The target is a DUF3868 domain-containing protein.

Target sequence: MKKLNRYFALLLLAVLTATVATAKSKVSTIYAFGFAASFNDSTVYFSDIQEIPNAYLDAKSNFLLSRENYSYQLRDYLNEKGQSNRTCVIIYAPERKDVEKKFVTLRKKYTSSKKGNKPFEVKYLPSNEFRFKTIVPYEVEAERSSEETQGADATPQQ

Starting binder sequence: QFIEEFMEDIDELFEDFEDYPPKPIEDGNKYRIKFKSGGEVYYLDIDVDELIVKFYNGKNKLLEKDKFKNEEELKQFALAIVLNFHPDEYED

Predicted structure:
């Protein structure tokens, strides 16, 4: 009975640990492209559709975490190329076919409509010139730091 | 003005989106747009005067809030949210 009580206590501890460590995010490969536009002209930029490995998503909604930081990557790239003052966004989906559909839909808007009397000029950024890099969200870093502290990475002091 | 142009852009991109037309919220130039994606409800709140977007899930959890420099940036960001989360034709 004492041996069974020990195993039962270990099982209870494992269950409690699992429930406390419930993940708010999940890691997945996503497919994405970048889009950039400016109020000051009729030029828009599309990156190629890319894989982003190990992206962090909200576990329930599949909402991409740190979307703004991905957008900053495109903005910073375009700034380096002399194309400043652009609104940059990332468009993504868990499956390639879905992001391909978003790409075609958005491009159709800019190839079939005008900004005032001037048609949009659509430019492309190939993957060998610009690629998104995976962002690790602050919330994930904070969670890992807390778990490392609890997991005896450091001896408790006091 | 802003909301009319935004909804024209939405109608061009999404034929079904007009099932959830924008609803004015509070006084001023503020709108809520409801849409569904993957069986979940989302709310996109646009404050045109303050140039703020707030994006919520159906349980009113704030998912994203940003402020922009001008109406063009506001529109582009709002469009990107809809593109990322509106159900495509695979859901029906």
């Amino acid at each position: 009975m004492k041996k069974l009580n020990r195993y039962f206590a270990l099982l209870l501890l494992a269950v409690l640990t699992a429930t406390v460590a419930t993940a708010k995010s999940k890691v997945s490969t996503i497919y994405a492209f970048g889009f950039a536009a400016s109020f000051n002209d009729s030029t828009v930029y599309f990156s190629d559709i890319q894989e982003i490995p190990n992206a962090y998503l909200d576990a329930k909604s599949n909402f991409l975490l740190s979307r703004e930081n991905y957008s900053y990557q495109l903005r910073d790239y375009l700034n380096e190329k002399g194309q400043s003052n652009r609104t940059c966004v990332i468009i993504y989906a868990p499956e390639r076919k879905d992001v391909e559909k978003k790409f075609v839909t958005l491009r159709k808007k800019y190839t079939s409509s005008k900004k005032g009397n001037k048609p949009f000029e659509v430019k492309y950024l190939p993957s060998n010139e610009f690629r998104f890099k995976t962002i690790v969200p602050y919330e994930v870093e904070a969670e890992r730091s807390s778990e490392e502290t609890q997991g005896a990475d450091a001896t408790p002091q006091q | 003005q802003f909301i009319e142009e935004f909804m024209e852009d939405i109608d061009e991109l999404f034929e079904d989106f007009e099932d959830y037309p924008p609803k004015p919220i509070e006084d001023g130039n503020k709108y809520r747009i409801k849409f569904k994606s993957g069986g979940e409800v989302y709310y996109l709140d646009i404050d045109v005067d303050e140039l703020i977007v707030k994006f919520y899930n159906g349980k009113n959890k704030l998912l994203e809030k940003d402020k922009f420099k001008n109406e063009e940036e506001l529109k582009q960001f709002a469009l990107a949210i809809v593109l990322n989360f509106h159900p495509d034709e695979y859901e029906d």

Every structure and every effect on binding described here comes from a prediction, not from a laboratory test.

Problem. The starting binder is our working design. Its Leu13, in the first helix, rests against target Thr105, Leu106 and Lys109, while its Tyr90 has no steady partner. What is the predicted verdict on Leu13Val/Tyr90Trp?

Solution. Detrimental. The mutant cannot be placed reliably on the target. Valine may be too short to reach the target helix, though either swap could be responsible.

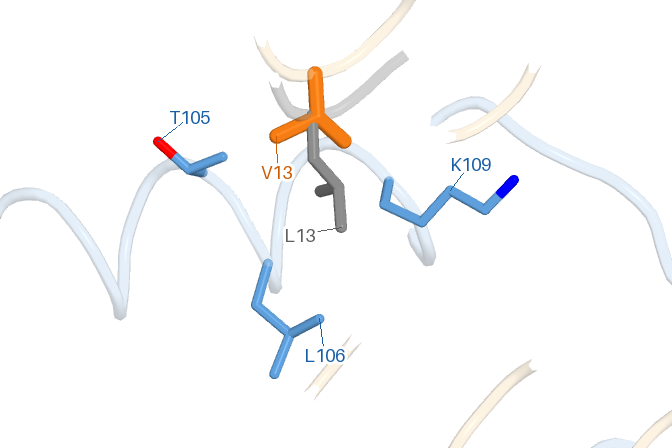
Leu13Val beside target Thr105, Leu106 and Lys109, with the old side chain gray, the new one orange and target residues blue. These views use one predicted model apiece and draw its polar contacts as dashes; the description keeps to bonds found in a majority of the models.

Problem. Binder Glu64 touches target Phe63 and forms a salt bridge with Arg67, near the like-charged Glu68. Binder Asn84, in the second helix, lies against target Ile91 and makes backbone hydrogen bonds with Ile90, Tyr92 and Lys102. What is the modelled binding outcome of Glu64Ala/Asn84Gly?

Solution. A large reduction, with no dependable binding position. Both polar side chains are gone, and glycine may also loosen the helix.

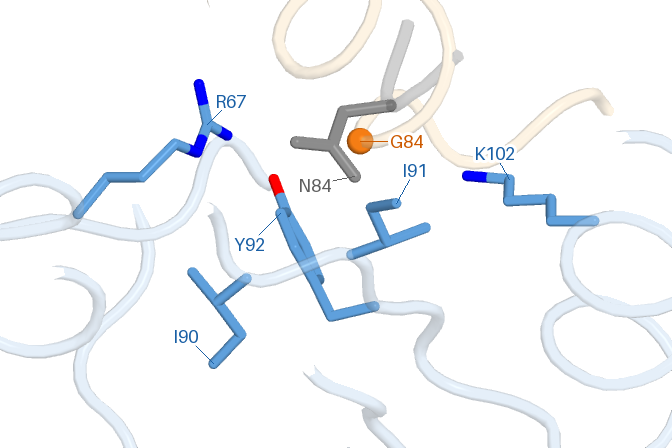
Asn84Gly with target Arg67, Ile90, Ile91, Tyr92 and Lys102.

Problem. In the binder's second helix, Glu72 touches target Phe39 and Ala80 touches target Val89. Is Glu72Tyr/Ala80Glu predicted to engage the target more strongly?

Solution. No, about as strongly, so the working design stands. The binder sits differently: its Tyr72 meets the target's own Tyr72 and Arg75, and its Glu80 pairs with target Arg67. The new contacts apparently just offset the old.

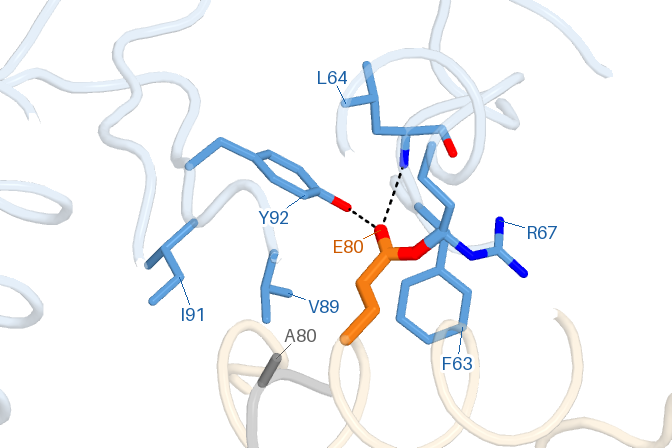
Ala80Glu with target Phe63, Arg67, Val89 and Ile91.

Problem. Binder Leu83 nestles against target Ile91 and Leu106, with a backbone hydrogen bond to Lys102. Binder Phe85 leans on target Phe63. A quick check on Leu83Lys/Phe85Trp: predicted gain, loss or wash?

Solution. A large loss, and no convincing complex emerges. A charge facing hydrophobic side chains is plausibly costly, and the larger ring may not fit.

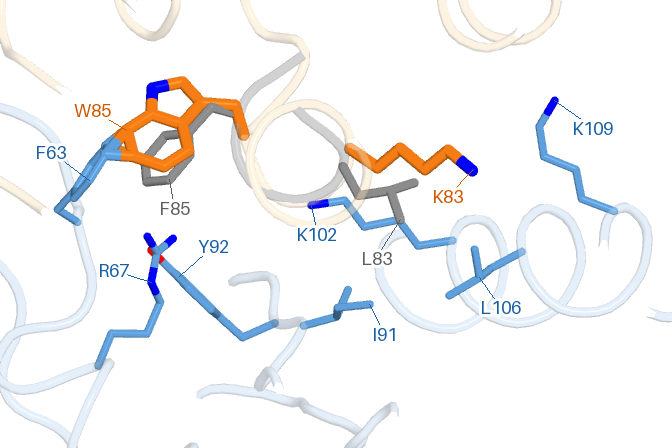
Leu83Lys/Phe85Trp with target Phe63, Ile91, Lys102 and Leu106.

Problem. Binder Asp9 forms a salt bridge with target Lys109. Binder Phe55 and Glu64 both touch target Phe63, and the glutamate pairs with target Arg67. Would we expect Asp9Glu/Phe55Arg/Glu64His to bind less well than the working design?

Solution. Yes, weaker binding is expected, and the placement is uncertain. Removing an acid and adding a base near target Arg67 may be the cause.

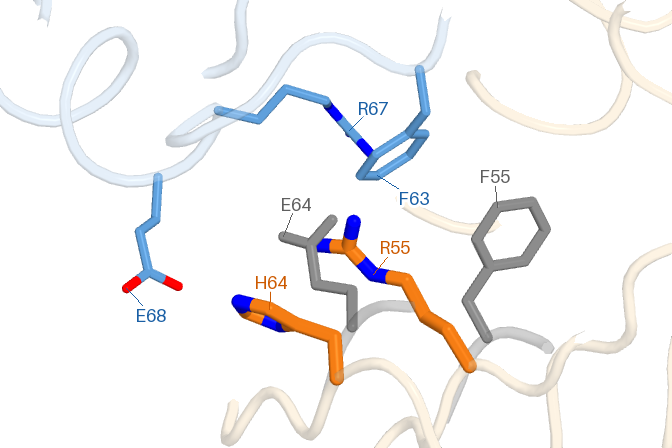
Phe55Arg/Glu64His, overlaid on the working design's pose, with target Phe63, Arg67 and Glu68.

Problem. Binder Leu63 grazes target Phe63, which binder Phe85 contacts more fully. Is Leu63Ile/Phe85Asn expected to keep, gain or lose binding?

Solution. It is expected to lose binding, and finds no settled position. A small polar amide is probably a poor substitute for ring-to-ring contact, though the isoleucine may contribute.

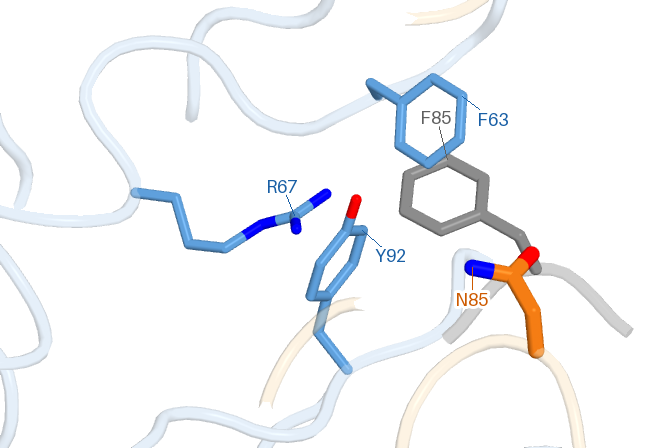
Phe85Asn with target Phe63, Arg67 and Tyr92.

Problem. Binder Lys61, in a loop, has no steady partner, and Ile81, in the second helix, just brushes target Arg67. What is the computed verdict on Lys61Arg/Ile81Ser?

Solution. Beneficial, and this mutant becomes the working design. Ser81 hydrogen-bonds to target Arg67, and the binder shifts, bringing its Tyr42 against target Ser61. Arg61 finds no partner, so the hydroxyl is the likelier contributor, but neither swap is tested alone.

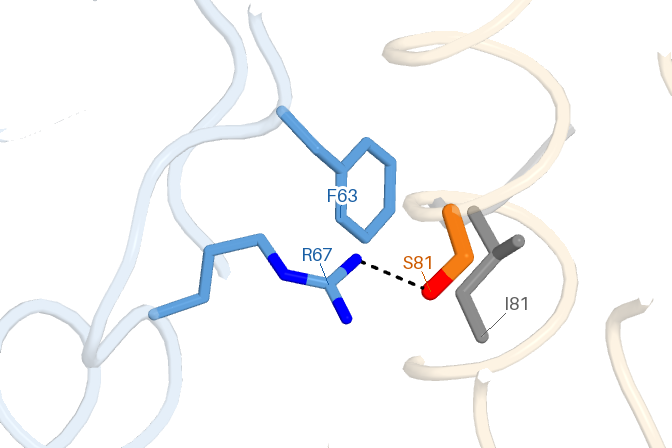
Ile81Ser with target Phe63 and Arg67.

Problem. Binder Glu12, in the first helix, now forms a salt bridge with target Lys109. What binding outcome is predicted for Glu12Asn?

Solution. A large reduction. The binder adopts a different orientation, with Asn12 against target Phe39. The lost charge pair probably helps hold the first helix in place.

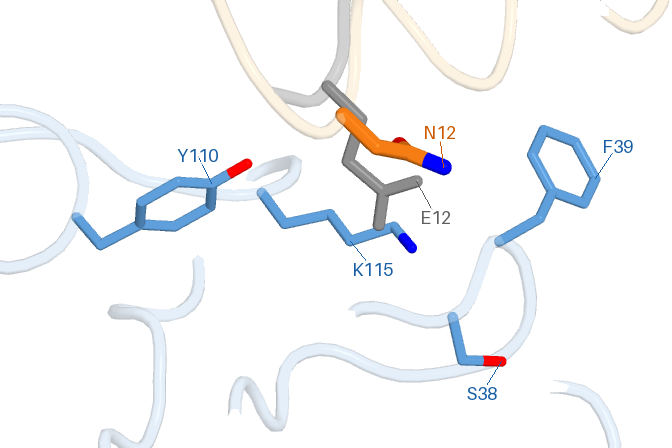
Glu12Asn, with the two binders overlaid, beside target Ser38, Phe39, Tyr110 and Lys115.

Problem. In the working design, Asp27 and Phe55, on strands, and Glu91, in a loop, make no lasting target contact. Will Asp27Glu/Phe55Ile/Glu91Asp engage the target more strongly in the prediction?

Solution. No, about as strongly, and the swaps are not kept. Ile55 reaches target Phe63, while both acids remain unpartnered. All three swaps preserve charge or hydrophobic character, which may explain the tolerance.

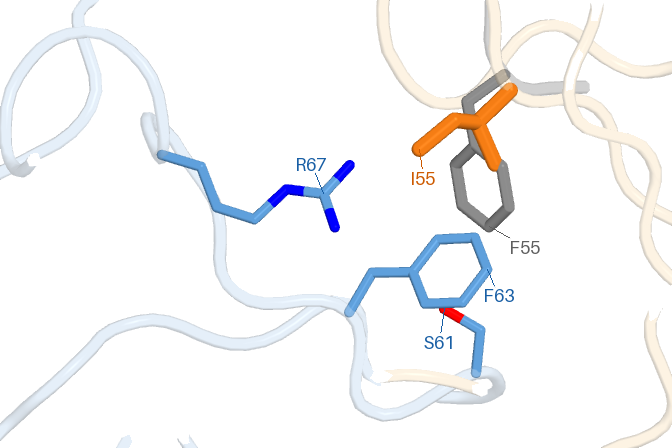
Phe55Ile with target Ser61, Phe63 and Arg67.

Problem. Return to binder Glu12 and its salt bridge with target Lys109. Is Glu12Leu a modelled gain, loss or wash?

Solution. A loss. Leu12 finds no steady partner and the binder shifts: its Phe85 reaches target Arg67, but its Leu83 loses the backbone hydrogen bond to target Lys102. Since both a polar and a hydrophobic replacement do worse, the negative charge seems to be what matters.

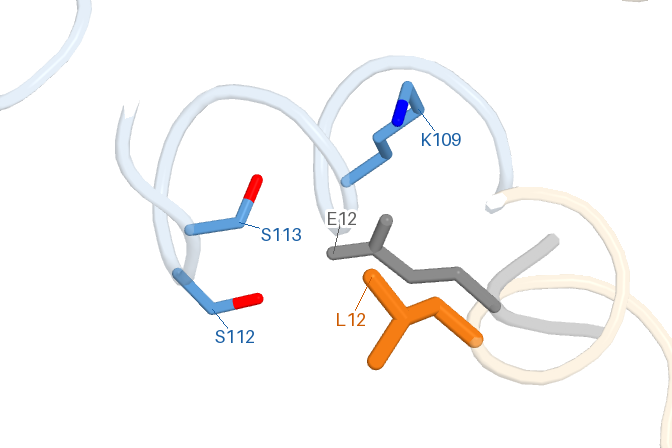
Glu12Leu with target Lys109, Ser112 and Ser113.

Problem. One helical turn away, binder Asp9 lies against the same target Lys109 and pairs with its charge. Would we anticipate weaker binding from Asp9Asn?

Solution. Yes, far weaker binding is predicted, with no reliable placement. Asparagine has nearly the shape of aspartate, so this single swap points to the missing charge.

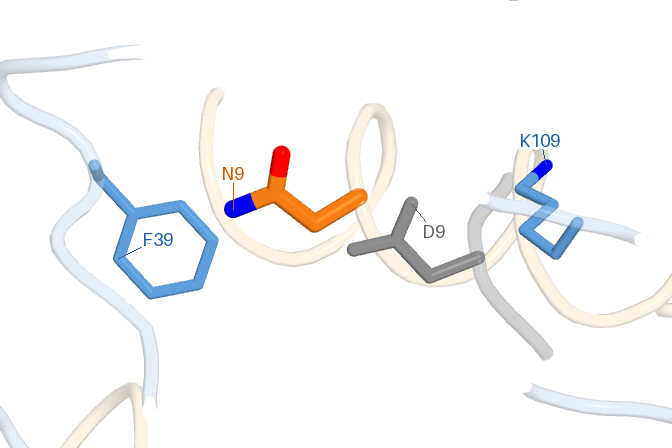
Asp9Asn with target Phe39 and Lys109.

Problem. Binder Tyr42, on the third strand, touches Ser61 in a target loop, and binder Phe77 skims target Val89. Should Tyr42Trp/Phe77Val keep, gain or lose binding?

Solution. It is predicted to keep it, and the working design is unchanged. The binder shifts, with Trp42 spanning target Lys60 and Ser61 and Val77 only grazing target Thr87 and Val89. The swaps may each be neutral, or may cancel.

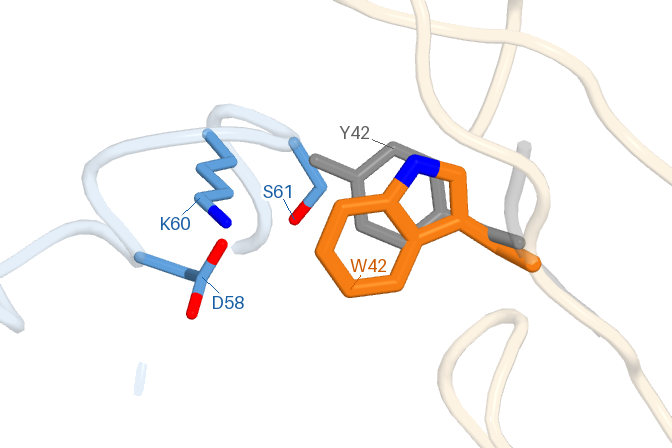
Tyr42Trp with target Asp58, Lys60 and Ser61.

Problem. Binder Leu13 rests on target Thr105, Leu106 and Lys109, binder Gln76 brushes target Phe35 and Tyr110, and binder Phe85 meets target Phe63. What is the predicted verdict on Leu13Lys/Gln76Glu/Phe85Gln?

Solution. Strongly detrimental, with no trustworthy arrangement of the pair. Two hydrophobic side chains turn polar, and Lys13 may repel target Lys109, but the blame cannot be divided among the three swaps.

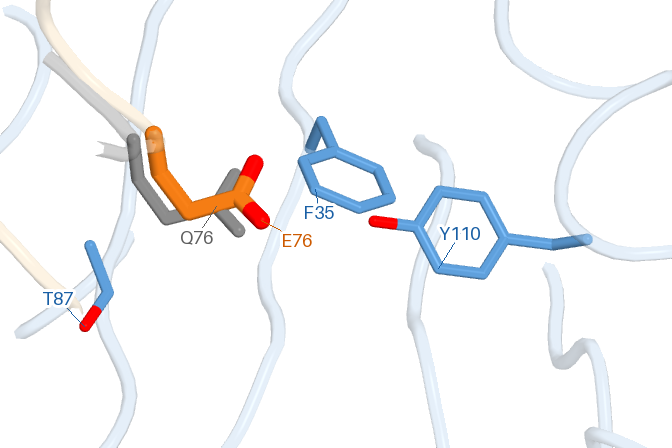
Gln76Glu with target Phe35, Thr87 and Tyr110.

Problem. Binder Glu64 pairs with target Arg67, while binder Leu63 and Glu91 currently have no steady partners. What is the computed binding outcome of Leu63Phe/Glu64Gln/Glu91Arg?

Solution. A reduction. The binder shifts, its new phenylalanine meets target Phe63 and Arg67, and its Lys65 pairs with target Glu68. Gln64 and Arg91 make no lasting contact. The additions apparently fail to repay the lost salt bridge, in keeping with the other mutants lacking Glu64.

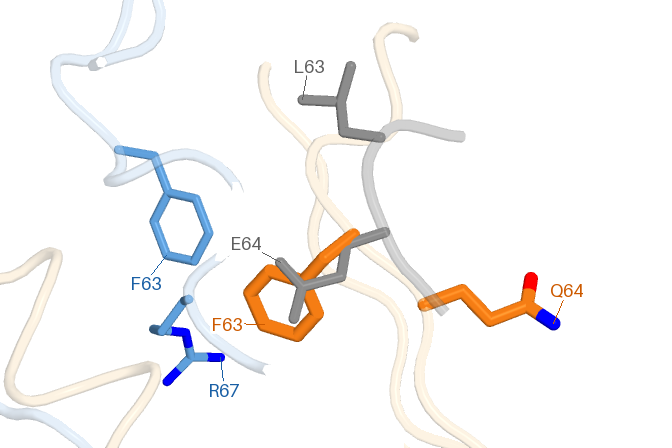
Leu63Phe/Glu64Gln, with the two binders overlaid, beside target Phe63 and Arg67.

Problem. Binder Gln76, in the second helix, makes only glancing contact with target Phe35 and Tyr110. Is Gln76Phe predicted to engage the target more strongly?

Solution. Yes, more strongly, and it becomes the working design. The ring lies across target Phe35, Ala36, Ala37, Thr87 and Val89, a largely hydrophobic strand surface that probably suits it better than an amide. Binder Phe17 also gains contact with target Thr105, and binder Phe85 with target Arg67.

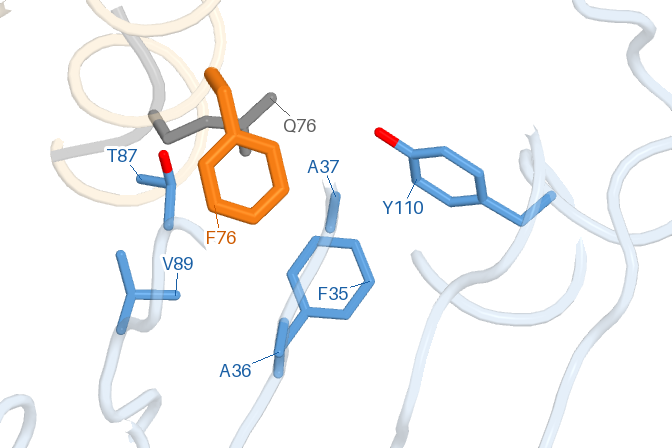
Gln76Phe with target Phe35, Ala36, Ala37, Thr87, Val89 and Tyr110.

Problem. Binder Tyr42 now touches target Ser61 and Phe63. A quick check on Tyr42Trp alone: predicted gain, loss or wash?

Solution. A loss. Trp42 adds target Asp58 to those partners, and binder Glu73 reaches target Thr87. However, binder Phe17 leaves target Lys101 and Thr105, and binder Phe77 leaves target Val89. The bulkier ring may cost contacts elsewhere. Its earlier neutral showing came alongside Phe77Val and before Gln76Phe, so context seems to matter.

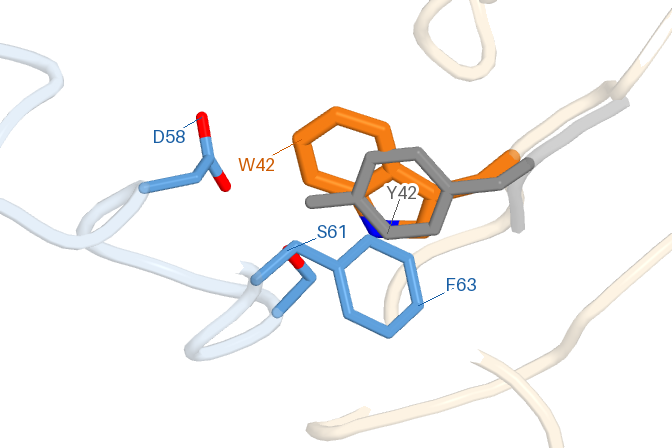
Tyr42Trp with target Asp58, Ser61 and Phe63.

Problem. Binder Glu40 touches target Lys60, and binder Glu73 grazes target Thr87. Binder Asn84 still lies against target Ile91 and hydrogen-bonds with Ile90, Tyr92 and Lys102. Would we expect Glu40Tyr/Glu73Asp/Asn84Gln to bind less well?

Solution. No, better binding is expected, and all three swaps enter the working design. Tyr40 covers target Lys60 and Ser61, Asp73 hydrogen-bonds to the backbone of target Phe39, and Gln84 keeps the bonds to target Tyr92 and Lys102 while releasing Ile90 and Ile91. Binder Leu79 reaches target Lys109, binder Phe76 trades target Phe35, Ala36 and Thr87 for Ser38, and binder Glu64 nears the like-charged target Glu68. The added hold on two target loops may outweigh the costs, though no single swap can be credited.

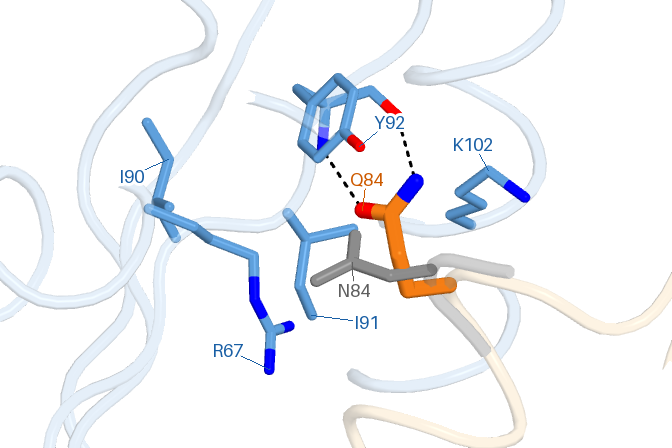
Asn84Gln with target Arg67, Ile90, Ile91, Tyr92 and Lys102.

Problem. Binder Asp19 sits in a loop with no steady target contact. Is Asp19Tyr expected to keep, gain or lose binding?

Solution. It is expected to lose binding, although Tyr19 has no partner either. Binder Phe76 regains target Phe35 and Thr87, but binder Glu12, Asp16 and Phe17 lose target Ser113, Lys108 and Thr105 respectively, and binder Arg61 approaches the like-charged target Lys24. The effect looks indirect, perhaps through a reshaped loop.

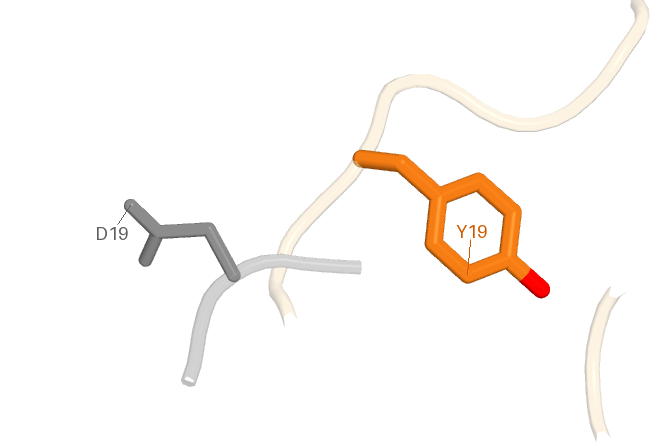
Asp19Tyr, with the two binders overlaid and no target residue near enough to draw.

The best design overall carries Glu40Tyr/Lys61Arg/Glu73Asp/Gln76Phe/Ile81Ser/Asn84Gln. It is predicted to bind far better than the starting binder, with a confidently modelled interface.

Final sequence: QFIEEFMEDIDELFEDFEDYPPKPIEDGNKYRIKFKSGGYVYYLDIDVDELIVKFYNGKNRLLEKDKFKNEEDLKFFALASVLQFHPDEYED

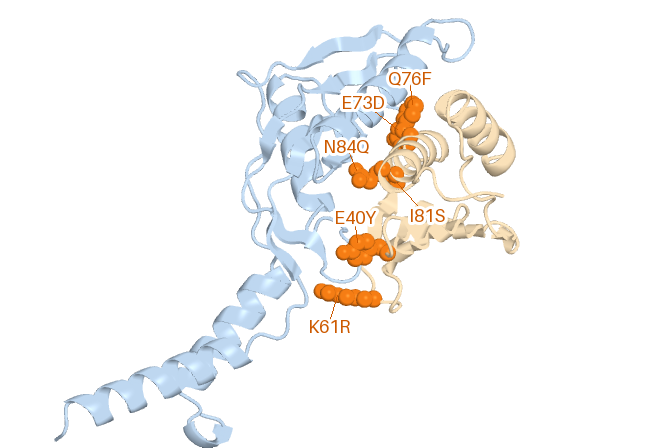
The final complex, with the target pale blue, the binder pale orange and the side chains that differ from the start as orange spheres.

What, then, does this target want? The predictions favor acids at binder positions 9 and 12, facing target Lys109, and an aromatic ring at position 76, near target Ala37. Single swaps support all three. In the final model, binder Glu15, Asp16 and Asp88 extend the charge pairing to target Lys108 and Lys101.

With less certainty, because the swaps come in groups, the predictions favor hydrophobic Leu13 and Leu83 against the target helix around Leu106, Phe85 against target Phe63, and acidic Glu64 and small, polar Ser81 by target Arg67. They also favor Tyr40 and Asp73 on the target's loops, and an amide at binder position 84 to bond with the backbone of target Tyr92.

They disfavor neutralizing the binder's acids at 9, 12 or 64, putting charged or polar groups at 13, 83 or 85, and glycine at 84. Tryptophan at 42 brings no predicted benefit, and binder Asp19 is best left alone even though it has no steady contact with the target.